# Side-chain changes in a minibinder against an Azospirillaceae Hpt domain-containing protein

The target is an Hpt domain-containing protein from Azospirillaceae.

Target sequence: MTAHPETENWQLEDTPVLDRGVLTAHMNDLGVDLVRQIAEKYLEDAPSSVAAVQAALEAQDLPLLQRLIHRLGGGAQTVGLAALSAQAKKAEHALRQGQSEEGLREATRLLARVNSDLKALEEFRAGLKG

Starting binder sequence: SEEEEEEIKKEIEELITALLLRAAYGGDEEAFAFIRRVAQAFRSGKGNLYAIKKALEKALKEFYKRSQ

Predicted structure:
């Protein structure tokens, strides 16, 4: 397994919406039933999380926006939503660096993709059997 | 007693799900790894279910304290 290039900027174009390798590893460790429950819980939490991100963006409450994006991205990474996680990390990084305009732009991109990415996870979850 | 055992298994699954996501949301890799090990013990079927549940309930209380 070779390390990535030194730059992370092009990673979103090559990042899958759903990383099935992450999910397969979890299924090997935890069993299909628990992974399905984890995906279900993330999907259940997601509308509230997305609404909170949207509200923080509209209010331009940058510290809150950063915290909410961090949380959404951490969960996304665990459930294999690799592209969503990468977009969240990009937005979070810009906000941490004080690059407010870039951070707001990347958060807008995060919100623009989130429902489609969540649909991919829901379709994966729906195909699981216990 | 079979109905009681199935209920505690469901409670354990719910606790594991909540704790893994909570650790993931916070980026807490150590906590995530710990809960994963408990889940593996539960999945093996050899552990004491009440002991597993108690360990998970203690972990949940600690997460509440840490998220303040």

All structures and outcomes described here are computed predictions, and none comes from a binding experiment.

## Phe32→Tyr

Binder Phe32, in helix 2, rests against target His26 and Thr78. If the binder undergoes Phe32→Tyr, the complex is predicted to form more readily, and this design becomes the current lead. Tyr32 keeps only the Thr78 contact, while binder Arg36 gains a hydrogen bond to His26 and binder Thr17 loses contact with target Gln37. The new hydroxyl has no evident partner, so the benefit may be indirect.

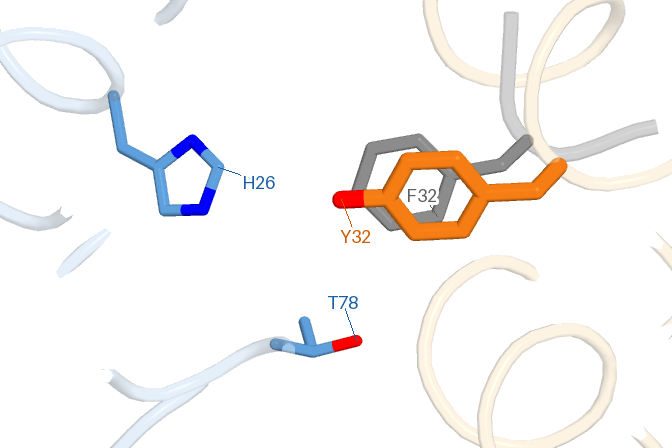
Phe32→Tyr, with the old side chain in gray, the new one in orange, and target His26 and Thr78 in blue. Here and below, any dashes link polar atoms that lie close in one sampled model; the discussion ignores those that don't recur across predictions.

## Ile16→Thr

Binder Ile16, in helix 1, lies against target Leu34. If Ile16→Thr is engineered into the current lead, the target is expected to find it a much looser partner, and the change is dropped. Thr16 still meets Leu34, although binder Arg36 loses its packing against target Asp29. A polar hydroxyl is probably a poor neighbor for the leucine, which cannot replace its hydrogen bonds to water.

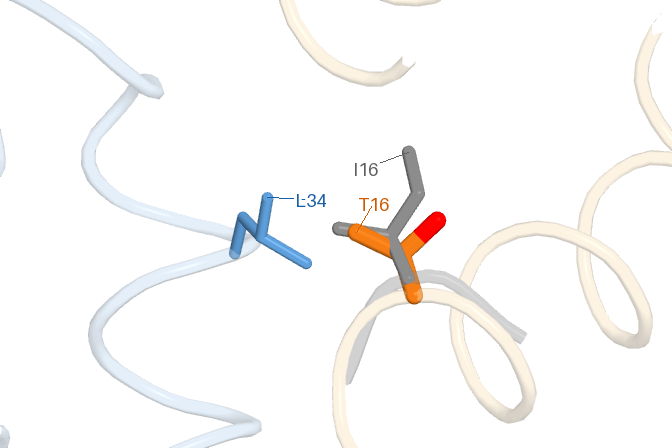
Ile16→Thr beside target Leu34.

## Tyr25→Asp/Arg36→Lys

Binder Tyr25, in helix 1, contacts target Tyr42, Arg71 and Gly75 and hydrogen-bonds to Asp45. Binder Arg36, in helix 2, hydrogen-bonds to target His26, touches Leu30 and forms a salt bridge with Asp29. In predicted binding, Tyr25→Asp/Arg36→Lys is a large step backward from the current lead, which stands. No reliable binding geometry emerges. Losing the ring and bringing a carboxylate toward Asp45 could both be costly, but the lysine's share is unknown.

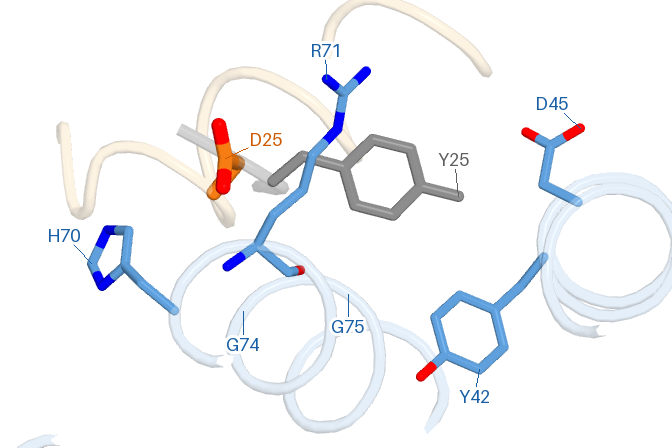
Tyr25→Asp with target Tyr42, Asp45, His70, Arg71, Gly74 and Gly75.

## Thr17→Val/Arg43→Asn

Binder Thr17, in helix 1, touches target Ile38 and Lys41, and binder Arg43, in helix 2, lies over target Leu30 and the loop residue Gly31. Introducing Thr17→Val/Arg43→Asn is predicted to raise binding, and both changes enter the current lead.

Val17 adds a contact with target Gln37, while Asn43 keeps Leu30 and hydrogen-bonds to the backbone of target Asp29. Binder Glu13 and Gln40 pick up target Leu34 and Asp29, respectively, and binder Arg36 leaves Leu30. Either a more nonpolar surface near Ile38 or a well-placed short amide could explain the gain.

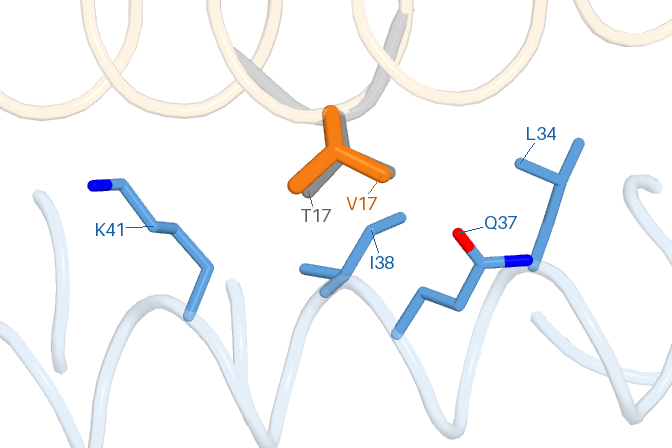
Thr17→Val with target Leu34, Gln37, Ile38 and Lys41.

## Val17→Leu/Arg36→Asn

Binder Val17 sits among target Gln37, Ile38 and Lys41, and binder Arg36 engages target His26 and Asp29. The predicted effect of Val17→Leu/Arg36→Asn on affinity is strongly detrimental, so neither change is kept. The binder can no longer be placed with confidence. Leucine may crowd the target helix, and asparagine cannot form the salt bridge, but the two effects are not separable.

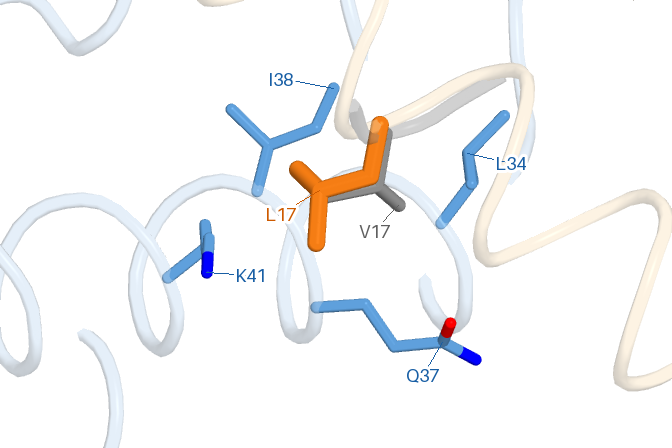
Val17→Leu with target Leu34, Gln37, Ile38 and Lys41.

## Glu13→Ser/Ala39→Leu

Binder Glu13, in helix 1, touches target Leu34 and hydrogen-bonds to Gln37, close to the like charge of Asp33. Binder Ala39, in helix 2, only grazes target Leu30 and Leu34. If the binder undergoes Glu13→Ser/Ala39→Leu, the complex is expected to form far less readily, and the pair is discarded. The modelled arrangement is too uncertain to assign contacts. One possibility is that leucine overfills the space available to alanine.

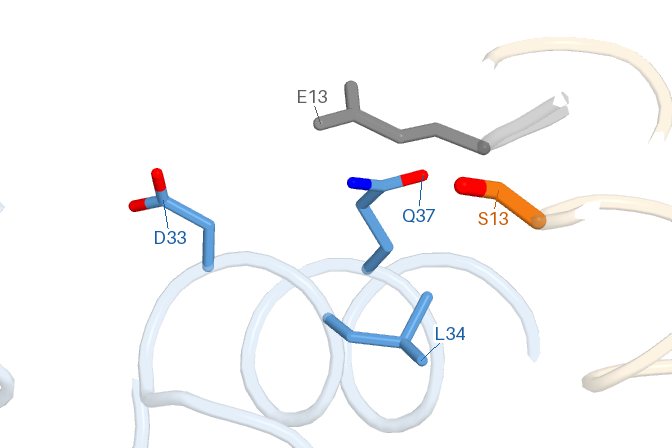
Glu13→Ser with target Asp33, Leu34 and Gln37.

## Leu21→Met/Tyr25→Glu

Binder Leu21 nestles against target Ile38, Lys41 and Tyr42, one helical turn from binder Tyr25 and its hydrogen bond to target Asp45. With Leu21→Met/Tyr25→Glu engineered in, the target is predicted to find the binder a much looser partner, and the current lead stays.

Met21 retains only Tyr42 and Glu25 only target Arg71, although binder Gln40 gains a hydrogen bond to target Asp29. The thinner packing along helix 1 probably explains the loss, and either change could contribute.

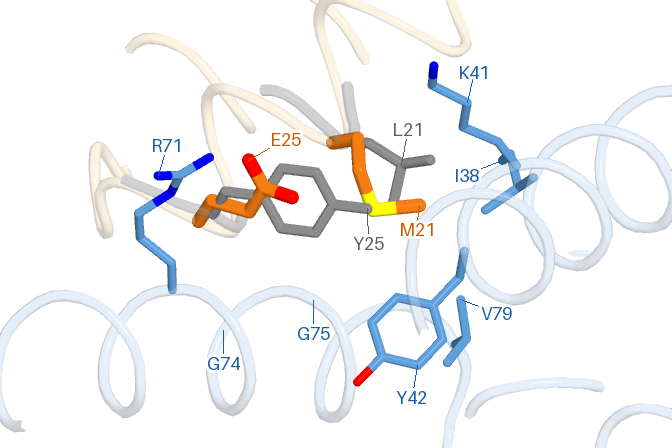
Leu21→Met/Tyr25→Glu with target Ile38, Lys41, Tyr42, Arg71, Gly74, Gly75 and Val79.

## Leu21→Ser/Tyr32→Gln

Binder Leu21 covers target Ile38, Lys41 and Tyr42, and binder Tyr32 leans on target Thr78. In terms of computed binding, Leu21→Ser/Tyr32→Gln is a long step backward and is not carried forward. No dependable placement of the binder results. Exchanging a leucine and an aromatic ring for smaller polar groups plausibly removes too much nonpolar surface.

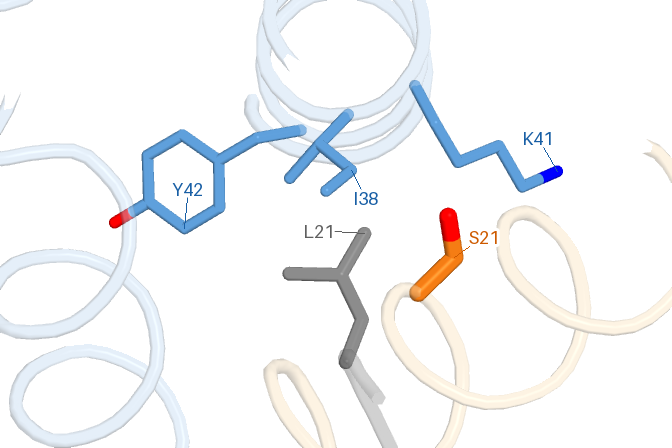
Leu21→Ser with target Ile38, Lys41 and Tyr42.

## Leu20→Phe

Binder Leu20, in helix 1, makes only glancing contact with target Leu30 and Ile38. Introducing Leu20→Phe is predicted to lower binding, so leucine stays. The ring packs against both residues and reaches target His26 and Thr78, and binder Tyr32 gains a hydrogen bond to Thr78.

However, binder Tyr25 loses its hydrogen bond to target Asp45, binder Gln40 leaves target Asp29, and binder Asn43 switches from the backbone of Asp29 to that of Leu30. The added bulk seems to gain local contact at the expense of the surrounding fit.

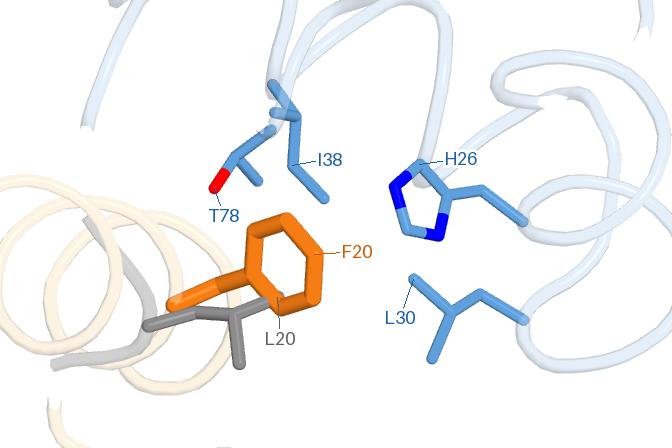
Leu20→Phe with target His26, Leu30, Ile38 and Thr78.

## Ile16→Val

Ile16→Val trims a carbon from the binder side chain facing target Leu34. Essentially no effect on affinity is expected, and the current lead keeps isoleucine. Val16 preserves the Leu34 contact. Because valine and threonine are similar in shape, the earlier loss with threonine more likely reflects polarity than size.

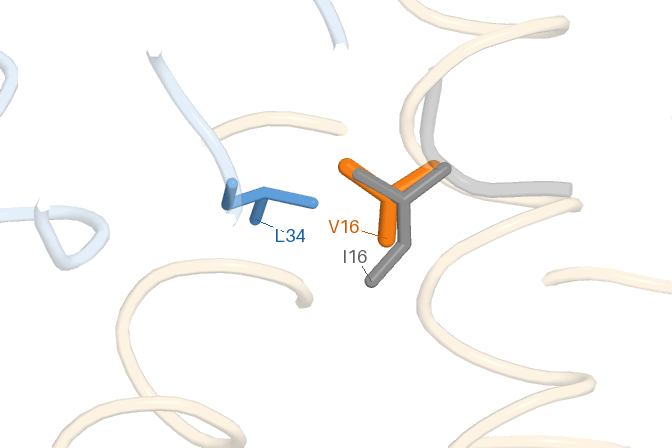
Ile16→Val beside target Leu34.

## Val17→Thr

Binder Val17 contacts target Gln37, Ile38 and Lys41. If the binder undergoes the reversion Val17→Thr, the complex is predicted to form about as readily, and valine is retained. Thr17 gives up Gln37, binder Ala24 loses target Thr78, and the packing of binder Arg36 shifts from target Asp29 to Leu30. This tolerance suggests that Arg43→Asn supplied most of the gain when the two positions changed together.

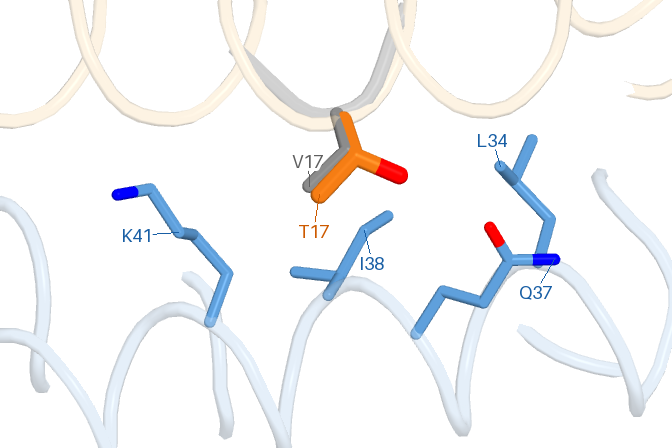
Val17→Thr with target Leu34, Gln37, Ile38 and Lys41.

## Glu13→Val/Leu20→Phe

Binder Glu13 meets target Leu34 and Gln37, while binder Leu20 brushes target Leu30 and Ile38. If Glu13→Val/Leu20→Phe is engineered in, the target is expected to find the binder a far looser partner, and the design is set aside.

Val13 keeps Leu34 without the Gln37 hydrogen bond, and Phe20 presses on Leu30, Ile38 and target Thr78. Binder Asn43 trades its packing against Leu30 for a hydrogen bond to that residue's backbone. The loss exceeds that of Phe20 alone, suggesting that valine adds a cost in this setting.

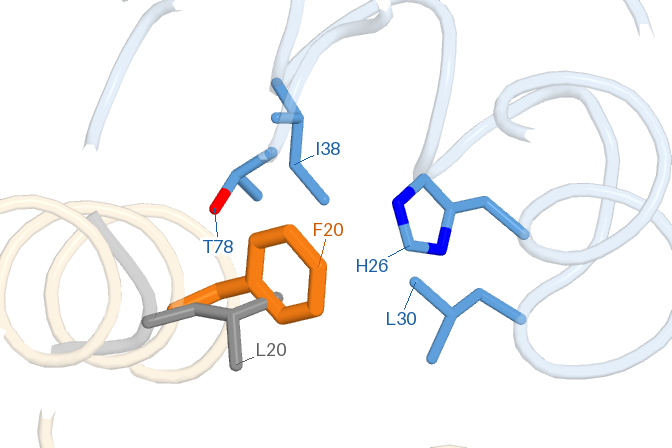
Leu20→Phe with target His26, Leu30, Ile38 and Thr78.

## Asn43→Arg/Ser44→Ala

Binder Asn43 hydrogen-bonds to the backbone of target Asp29 and touches Leu30, whereas its helix 2 neighbor Ser44 has no persistent target contact. In predicted binding, Asn43→Arg/Ser44→Ala is a step backward from the current lead and is dropped. Arg43 bonds instead to the backbone of target Asn28 and lies over Leu30 and Gly31. Ala44 stays off the interface, so position 43 is the likelier cause, perhaps because a long, flexible side chain costs more to hold in place.

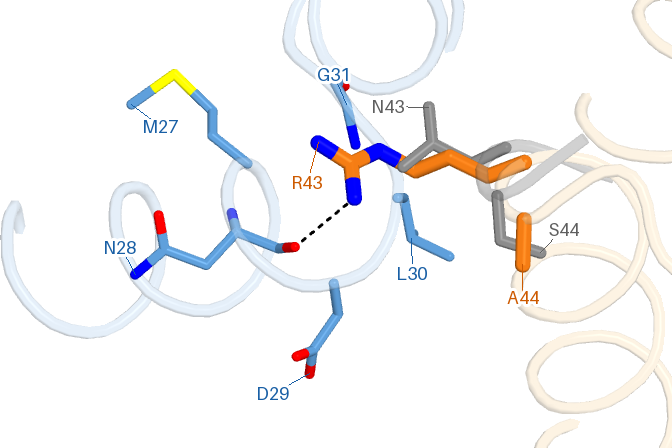
Asn43→Arg/Ser44→Ala with target Met27, Asn28, Asp29, Leu30 and Gly31.

## Tyr25→Asn

Binder Tyr25 spans target Tyr42, Arg71 and Gly75 and hydrogen-bonds to Asp45. Introducing Tyr25→Asn is computed to lower binding, so tyrosine remains. Asn25 keeps Arg71 and hydrogen-bonds to the Gly75 backbone, but it loses Tyr42 and Asp45, and binder Ala24 parts from target Thr78. The small amide apparently cannot bridge the target helices as the ring does.

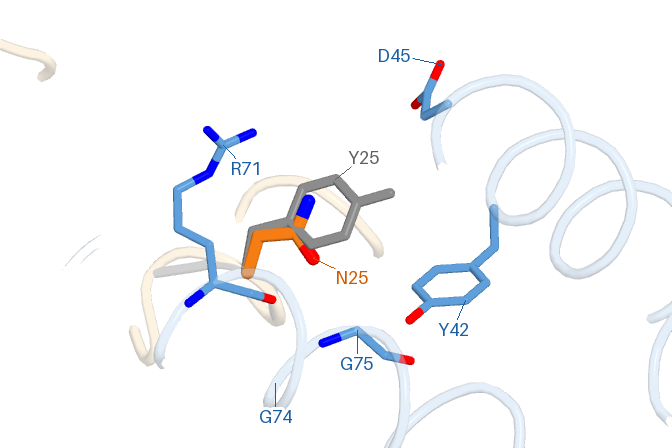
Tyr25→Asn with target Tyr42, Asp45, Arg71, Gly74 and Gly75.

## Arg36→Tyr

Binder Arg36 hydrogen-bonds to target His26 and lies against Asp29 in a salt bridge. The predicted effect of Arg36→Tyr on affinity is beneficial, and this design becomes the current lead. Tyr36 hydrogen-bonds to both residues and packs against them and target Leu30. Binder Tyr25 also gains packing against target Asp45, while binder Ala24 loses target Thr78. A rigid ring offering both surface and hydrogen bonds appears to outweigh the lost charge pair.

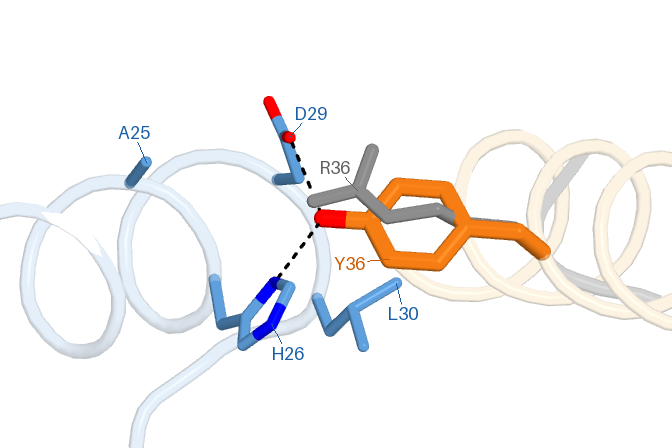
Arg36→Tyr with target Ala25, His26, Asp29 and Leu30.

## Ile16→Phe

Binder Ile16 presents a branched aliphatic group to target Leu34. If the binder undergoes Ile16→Phe, the complex is predicted to form less readily, and the change is not adopted. Phe16 still touches Leu34, and binder Gln40 gains a hydrogen bond to target Asp29. These contacts do not explain the loss, though the ring may fit less well than a compact side chain.

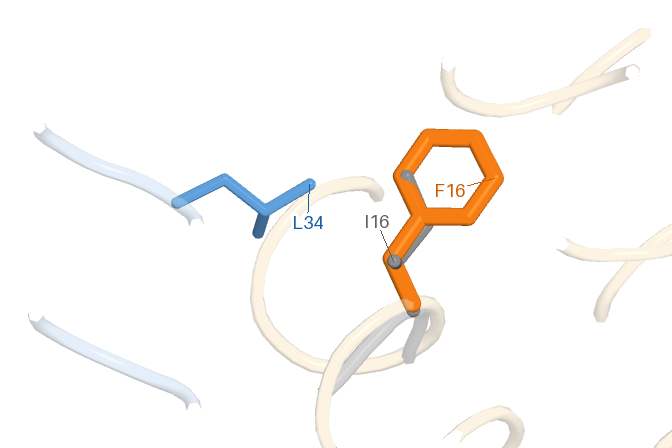
Ile16→Phe beside target Leu34.

## Gln40→Lys

Binder Gln40, in helix 2, rests on target Asp29. With Gln40→Lys engineered in, the target is expected to find the binder an essentially unchanged partner, and glutamine stays. Lys40 keeps the contact and adds a salt bridge to Asp29. The cost of drawing the charges out of water may cancel their attraction.

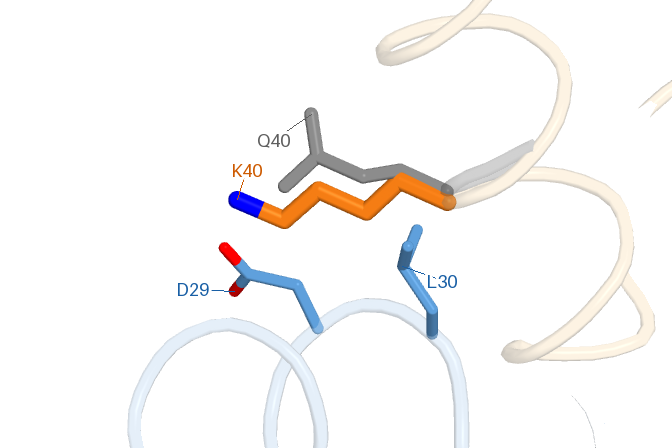
Gln40→Lys with target Asp29 and Leu30.

## Glu7→Lys/Glu13→Ala

Binder Glu7, in helix 1, has no lasting contact with the target, while binder Glu13 touches target Leu34 and hydrogen-bonds to Gln37. In modelled binding, Glu7→Lys/Glu13→Ala is neither a clear gain nor a clear loss, and the current lead is unchanged. Lys7 remains off the interface, and Ala13 only skims Leu34 and Gln37. The Glu13 hydrogen bond therefore seems dispensable, unless the charge reversal at position 7 compensates for it.

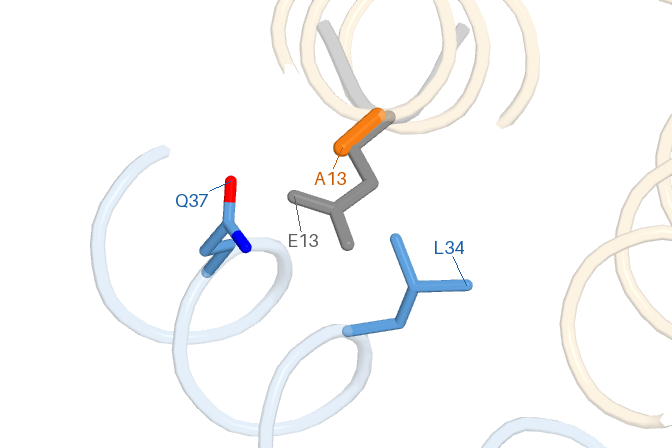
Glu13→Ala with target Leu34 and Gln37.

## Thr17→Val/Phe32→Tyr/Arg36→Tyr/Arg43→Asn

The best design overall carries these four changes and is predicted to bind far better than the starting binder.

Final binder sequence: SEEEEEEIKKEIEELIVALLLRAAYGGDEEAYAFIYRVAQAFNSGKGNLYAIKKALEKALKEFYKRSQ

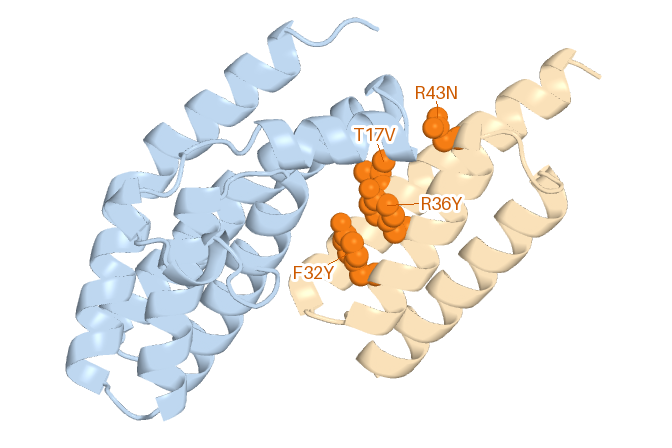
The whole final complex, with the target in pale blue, the binder in pale orange, and the side chains that differ from the start as orange spheres.

On binder helix 1, the predictions favor compact aliphatic side chains along target Leu34, Ile38, Lys41 and Tyr42. Position 16 takes isoleucine or valine, and position 17 accepts threonine as well as valine. Leucine appears to suit position 21, although its replacements occur only in paired changes. Tyrosine at 25 extends this surface, linking target Tyr42 and Asp45 to Arg71 and Gly75.

On binder helix 2, they favor tyrosine at 32 against target Thr78, tyrosine at 36 against target His26, Asp29 and Leu30, and probably asparagine at 43 for the Asp29 backbone. Packing combined with neutral hydrogen bonds seems to serve this patch better than charge pairing, and binder positions 13 and 40 allow some variation.

The predictions argue against a polar or bulky aromatic residue at binder position 16, phenylalanine at 20, and a short polar or acidic replacement for Tyr25. Extra contacts alone do not ensure better predicted binding, particularly when they displace existing hydrogen bonds.